Nanobody replacements against a Comamonas CdiI protein

The target is a CdiI C-terminal domain-containing protein from Comamonas.

Target sequence: MTFNIKISKDTKCENGFHYEIDIGAHREVVPIMTTRWSPEAYKRQWVEALEFLVASRSSRCALITCIQPESVSYGITYWALFREGDFVYFQERFIRYGYRRFLISPMTVDRYMPDRMEGTFEEYSQISEWVLPISDIQKFLLSINDGYFQKHHL

Starting nanobody, numbered sequentially rather than by an antibody scheme: QVQLQESGGGLVQAGGSLRLSCAASGNISRYNRLGWYRQAPGKEREFVASIVLETITKYADSVKGRFTISRDNAKNTVYLQMNSLKPEDTAVYYCAVGLSNRVGTRDDYDYWGQGTQVTVSS

The predicted pose of the binder on its target:
């Protein structure tokens, strides 16, 4: 069972990209908007967020998957990751700027996003959630570093 | 391909206990999700319990505190311990396994058992 996230060029769109996310047996391929952020900006945000997540047994983070200019968008699309000990819970969410427009940004989504809502049966049962061991996140982070190391080993 | 066979059903008086077993023909350790469902005559199949990644359990509100799901990978078996049984627990009980690591009550299973009858008399 594995975790992975990456950006690839969309073969159906000349200048388009998609991101791919594997959450164990669950896989999504979704178009990703690069009008405000480059593909590299998304990748950097994901790595930094995941590094923060592995640092504490009761942390949380957001993986940003859609950020557009505020003139054409009302919020940010993200994967919310909630760490509970050795497990990480994944939910796909959207956070509206609303009256908190000057507070909500890609760097603060994890601060303002709602809690995991443990035991909230109605909302929870309507929102899809997946779980992985934290070791799968750690393996992913190691795989990006090992790729560099292997490439330079002669 | 795994085949599932439930056992341990039967007739029991209200307040009694039963332990259901679900024997698998193959290695259940490769399945991330194990579950129990039940269906009473004329009703839709409903969620009873699930276990994800061996330790993460969820129960229907109607059985919470009375039922316990567990797994024994060495025996390729899933269990449902049912205590304090009530007449409304009367149903055919089905076990299921799936590769999905999804949390919650949705039917996200690849293989289902044939079912075992549980009848709770008042």
């Amino acid at each position: 069972m594995t975790f992975n996230i990456k950006i690839s060029k969309d073969t159906k769109c000349e200048n388009g990209f998609h991101y791919e996310i594997d959450i164990g047996a669950h896989r999504e391929v979704v178009p990703i908007m690069t009008t405000r952020w480059s593909p590299e900006a998304y990748k950097r945000q994901w790595v930094e967020a995941l590094e923060f997540l592995v640092a504490s047994r009761s942390s949380r983070c957001a993986l940003i998957t859609c950020i557009q200019p505020e003139s054409v968008s009302y919020g940010i699309t993200y994967w919310a990751l909630f760490r509970e000990g050795d497990f990480v819970y994944f939910q796909e969410r959207f956070i509206r700027y609303g009256y908190r427009r000057f507070l909500i940004s890609p760097m603060t989504v994890d601060r303002y996003m709602p809690d995991r809502m443990e035991g909230t049966f109605e909302e929870y049962s309507q929102i899809s959630e997946w779980v992985l061991p934290i070791s799968d996140i750690q393996k992913f982070l190691l795989s990006i570093n090992d790729g560099y190391f292997q490439k330079h080993h002669l | 391909q795994v085949q599932l066979q439930e056992s341990g059903g039967g007739l029991v008086q209200a307040g009694g206990s039963l332990r259901l077993s679900c024997a698998a023909s193959g290695n259940i350790s490769r399945y991330n999700r194990l579950g129990w469902y039940r269906q009473a005559p004329g009703k839709e199949r409903e969620f009873v319990a699930s276990i994800v990644l061996e330790t993460i359990t969820k129960y229907a509100d109607s059985v919470k505190g009375r039922f316990t799901i567990s797994r024994d990978n060495a025996k390729n078996t899933v269990y449902l311990q049912m205590n304090s049984l009530k007449p409304e627990d009367t149903a055919v009980y089905y076990c299921a396994v799936g590769l999905s690591n999804r949390v919650g009550t949705r039917d996200d299973y690849d293989y289902w058992g044939q079912g075992t009858q549980v009848t709770v008399s008042s």

Every structure and binding outcome here comes from computation, not from experiment.

1. The binder's Asn101, in CDR3, rests against target Met1 and hydrogen-bonds to the backbone of Ile23, Ala25 and Val131, while its own backbone also pairs with Val131. Is Asn101→Val likely to strengthen binding? No, it is predicted to weaken it greatly, and the starting design remains the incumbent. No reliable bound arrangement emerges, probably because valine's side chain cannot supply the hydrogen bonds of the asparagine amide.

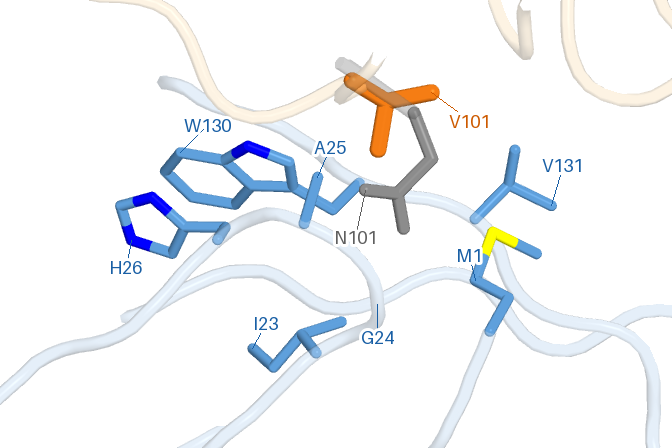
Asn101→Val overlaid on the earlier pose, with the old side chain gray, the new one orange, and target residues including Met1, Ile23, Ala25 and Val131 blue. The close-ups each come from a single predicted structure, whose polar contacts are dashed; the text follows the consensus of the predictions, so the two can differ.

2. Lys58, in the binder's CDR2, has no lasting contact with the target. Is the Lys58→Phe mutant worth pursuing? Yes, it is predicted to bind better, and it becomes the incumbent. Phe58 only grazes target Tyr124, and binder Val103 loses its contact with target Trp130. With so little new packing, the gain may come from removing a positive charge near target Arg116.

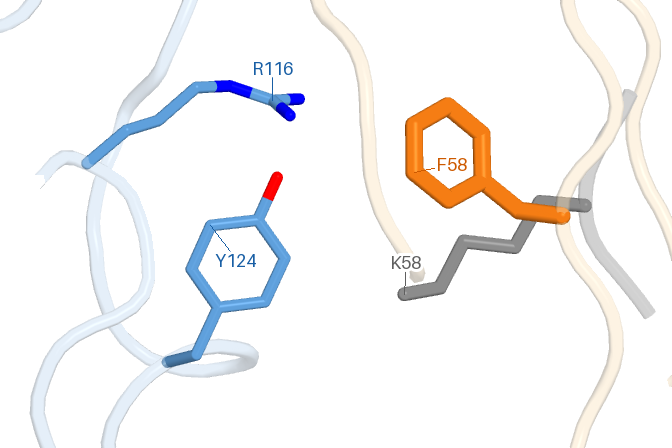
Lys58→Phe, with target Arg116 and Tyr124.

3. The binder's Thr55, also in CDR2, just brushes target Phe87. How does Thr55→Gly fare against the incumbent? About equally in the prediction, so threonine stays. Glycine makes no stable contact, while binder Val103 regains target Trp130. Threonine's light touch apparently contributes little.

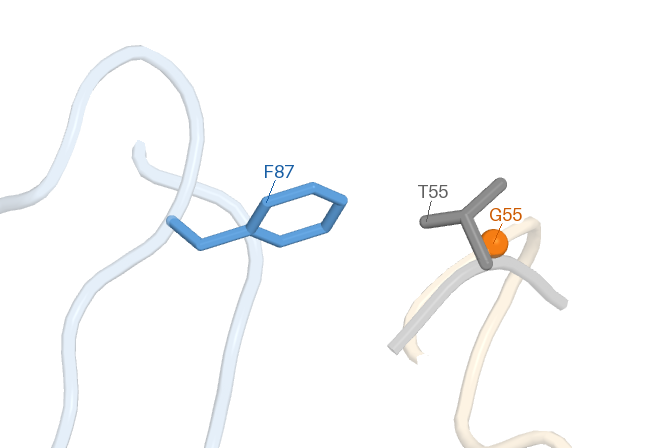
Thr55→Gly, with target Phe87.

4. Ser100, in the binder's CDR3, lightly touches target Ala25 and Trp130. What is the verdict on Ser100→Ile: tighter, looser or the same? Much looser, by the computation, and the incumbent stands. The mutant cannot be placed on the target with confidence. A bulky, branched side chain may disturb the loop right beside binder Asn101.

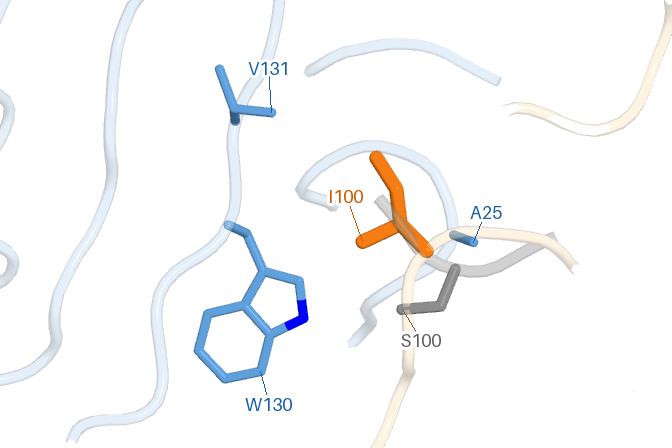
Ser100→Ile overlaid on the earlier pose, with target Ala25, Trp130 and Val131.

5. The binder's Ile56, in CDR2, lies against target Phe87 and Val131. Is Ile56→Arg likely to strengthen binding? No, predicted binding falls sharply, and isoleucine is kept. The modelled complex is too uncertain to read contacts from, but a long, charged side chain presumably suits this hydrophobic patch poorly.

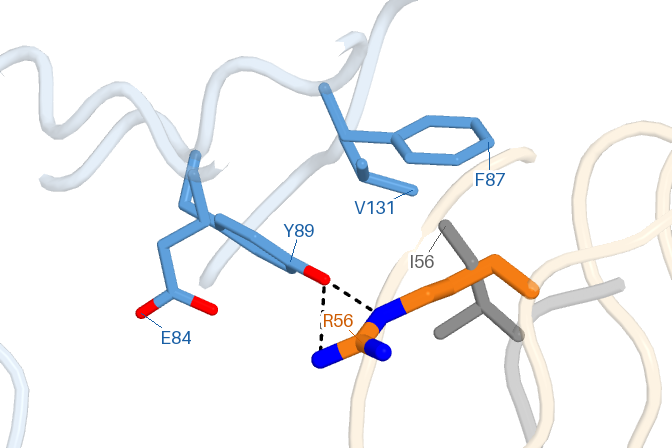
Ile56→Arg, with target Glu84, Phe87, Tyr89 and Val131.

6. Return to binder Ser100 and its glancing contact with target Ala25 and Trp130. Is the Ser100→Met mutant worth pursuing? No, it is expected to bind far worse, and serine stays. Again no dependable complex appears. Methionine is flexible and unbranched, so branching cannot explain both results; greater size or the loss of serine's hydroxyl could.

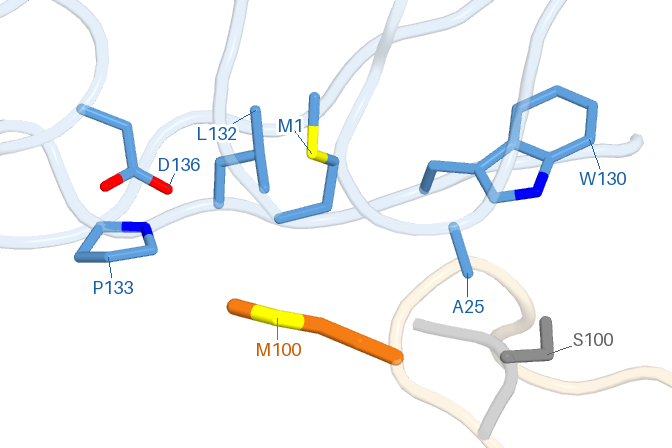
Ser100→Met overlaid on the earlier pose, with target residues including Met1, Ala25, Trp130 and Leu132.

7. The incumbent's Phe58 skims target Tyr124. How does Phe58→Glu compare? It is predicted to fare about equally, so phenylalanine remains. Glutamate holds no steady contact with the target. If an aromatic and an acidic residue serve alike at this stage, the earlier gain probably owes more to losing lysine than to adding a ring.

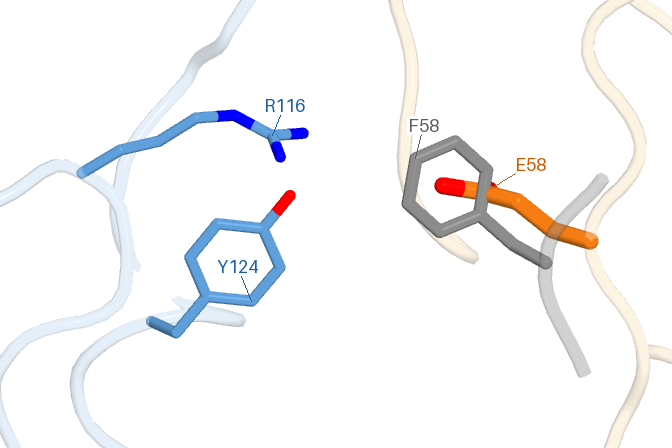
Phe58→Glu, with target Arg116 and Tyr124.

8. Binder Thr55 still makes only faint contact with target Phe87. Does Thr55→Val give tighter, looser or the same binding? Tighter, as modelled, and this mutant becomes the incumbent. Val55 settles against Phe87, although binder Val103 stops packing against target Glu129. Valine keeps threonine's shape but trades the hydroxyl for a methyl group, likely a better partner for an aromatic ring.

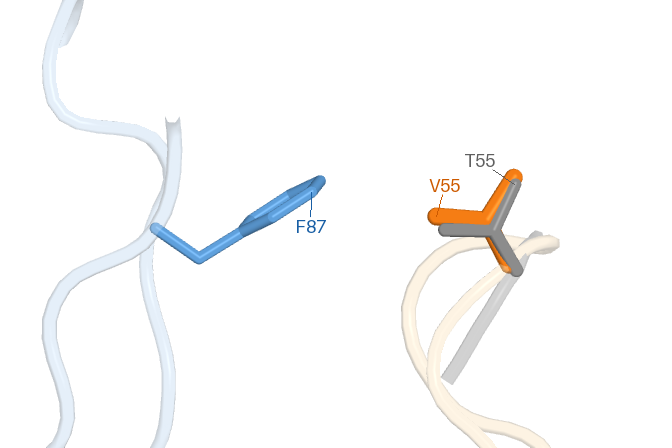
Thr55→Val, with target Phe87.

9. Thr105, in the binder's CDR3, sits against target Phe121 and Ser125. Is Thr105→Pro likely to strengthen binding? Yes, the predicted gain is large, and the replacement joins Phe58 and Val55 in the incumbent. Pro105 keeps both contacts and adds target Tyr124. Its ring plausibly fits this helical surface, and its restricted backbone may hold the loop in a suitable shape.

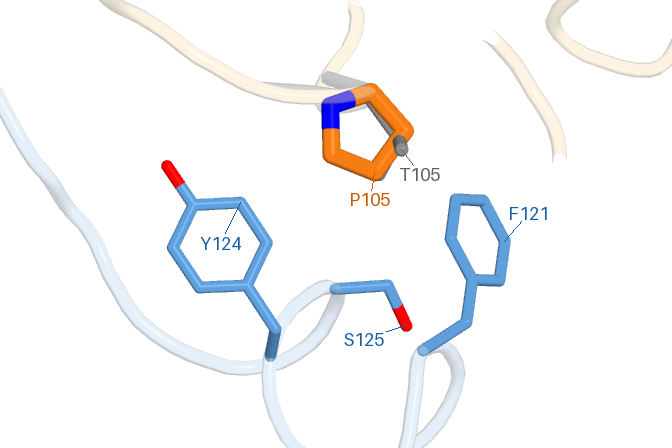
Thr105→Pro, with target Phe121, Tyr124 and Ser125.

10. The binder's Asp107, further along CDR3, makes no persistent target contact. Is the Asp107→Gly mutant worth pursuing? No, it is computed to bind worse and is set aside. Glycine makes no contact either. Binder Arg102 gains packing against target Ser128, but binder Val52 loses target Val131, and binder Pro105 loses target Phe121. Glycine's flexibility may loosen the loop and shift the interface.

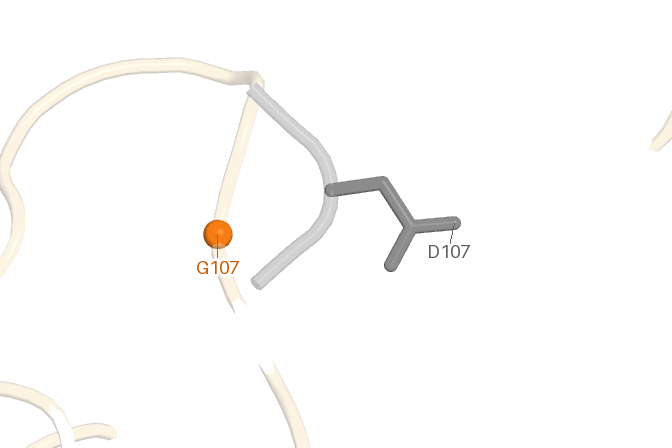
Asp107→Gly, with no target residue near enough to draw.

11. Leu99, in the binder's CDR3, only just reaches target Ala25. How does Leu99→Phe fare against the incumbent? Predicted binding is about the same, and leucine stays. Phenylalanine touches Ala25 just as lightly, which suggests a peripheral position where a larger hydrophobic group finds nothing more to cover.

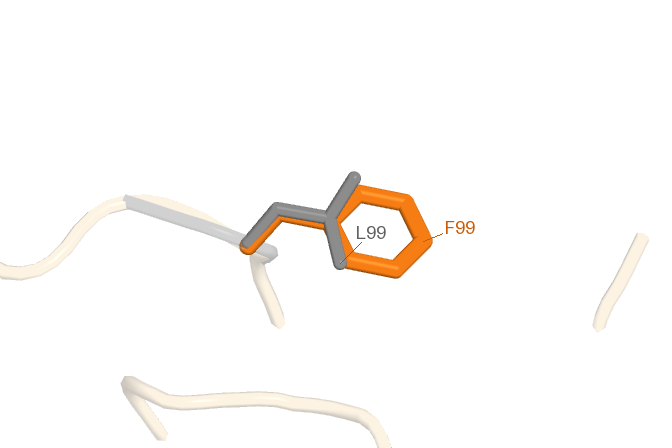
Leu99→Phe, with no target residue close enough to be shown.

12. The binder's Leu53, in CDR2, nestles against target Phe87, Val131 and Leu132. What is the verdict on Leu53→Gln: tighter, looser or the same? Looser, in the prediction, so the incumbent holds. Glutamine retains only Phe87. Its polar amide is probably a poor match for the aliphatic side chains of that target strand.

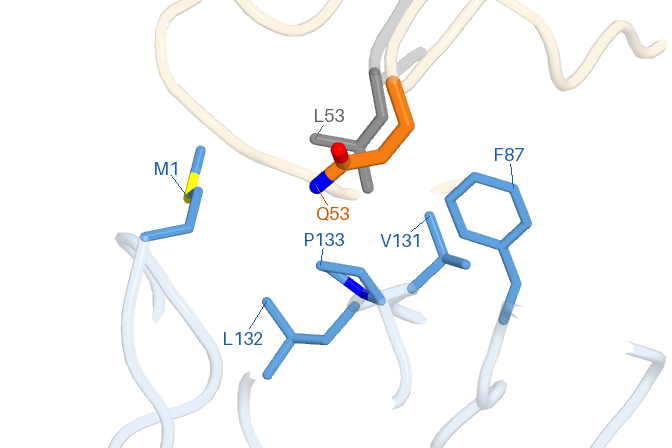
Leu53→Gln, with target residues including Phe87, Val131 and Leu132.

13. In the present incumbent, Phe58 leans on target Phe121 and Tyr124. Is Phe58→Lys, restoring the starting residue, likely to strengthen binding? No, it is predicted to weaken it greatly, and phenylalanine is retained. Lysine reaches the same rings, but binder Pro105 loses both, and binder Ile56 loses target Tyr89. A positive charge here again seems unwelcome, perhaps because it unsettles the packing around it.

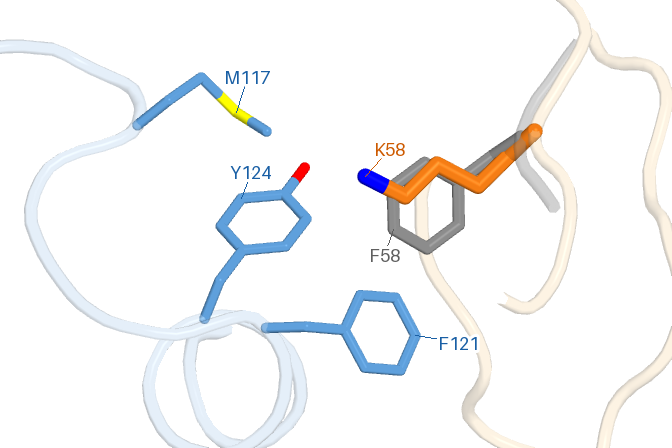
Phe58→Lys, with target Met117, Phe121 and Tyr124.

14. Arg106, in the binder's CDR3, hydrogen-bonds to the backbone of target Gln126. Is the Arg106→Phe mutant worth pursuing? No, its modelled binding is worse, and arginine stays. The ring lies against target Ser125, Gln126 and Ile127, but the hydrogen bond disappears, and binder Pro105 parts from target Phe121 and Tyr124. The new packing apparently does not repay those losses.

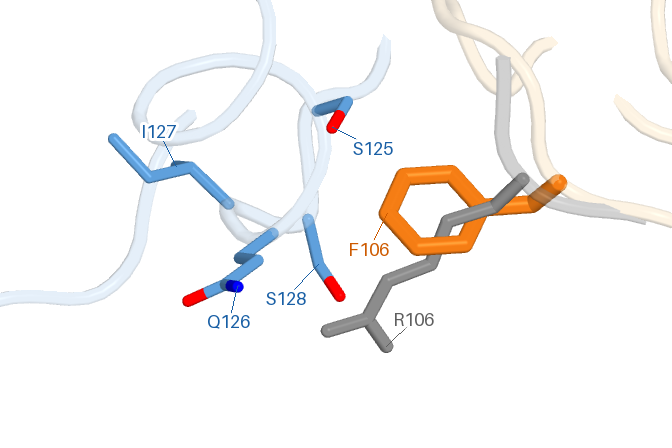
Arg106→Phe, with target Ser125, Gln126, Ile127 and Ser128.

15. The binder's Val103, in CDR3, presses against target Tyr89 and Val131 and shares a backbone hydrogen bond with Glu129. Does Val103→Ile give tighter, looser or the same binding? Looser, by the prediction, so valine is kept. Isoleucine preserves those contacts, yet binder Pro105 loses target Tyr124. The extra carbon may nudge the loop away from the target helix.

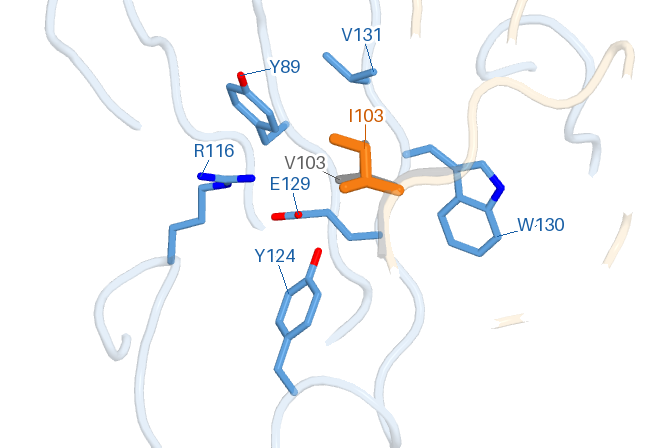
Val103→Ile, with target residues including Tyr89, Tyr124, Glu129 and Val131.

The best design overall carries Thr55→Val, Lys58→Phe and Thr105→Pro. It is predicted to bind far better than the starting nanobody, with a confidently modelled interface.

Final sequence: QVQLQESGGGLVQAGGSLRLSCAASGNISRYNRLGWYRQAPGKEREFVASIVLEVITFYADSVKGRFTISRDNAKNTVYLQMNSLKPEDTAVYYCAVGLSNRVGPRDDYDYWGQGTQVTVSS

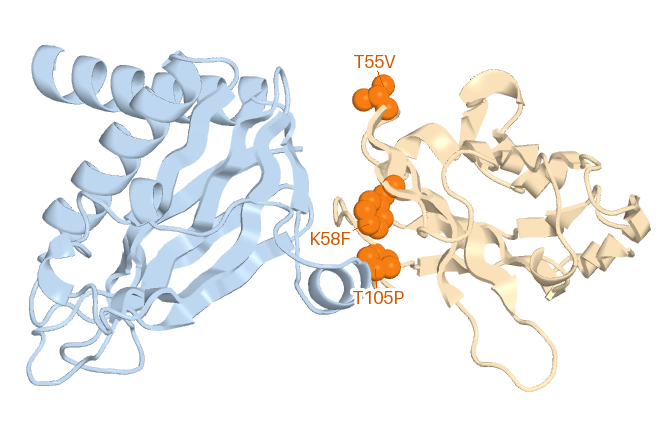
The whole final complex, with the target pale blue, the binder pale orange, and the side chains that differ from the start as orange spheres.

So what does this target want from a binder? In CDR2, the predictions favor hydrophobic side chains: binder Leu53, Val55 and Ile56 together cover target Phe87, Tyr89, Val131 and Leu132. At the target helix bearing Phe121 and Tyr124, they favor binder Pro105, accompanied by Phe58, although avoiding lysine at 58 is better supported than any need for a ring.

In CDR3, they favor hydrogen bonds to the target backbone from binder Asn101 and Arg106, a small serine at 100, and valine rather than isoleucine at 103. They count against polar or charged replacements at binder positions 53 and 56, large hydrophobic ones at 100, glycine at 107, and added packing that costs Pro105 its place on the helix.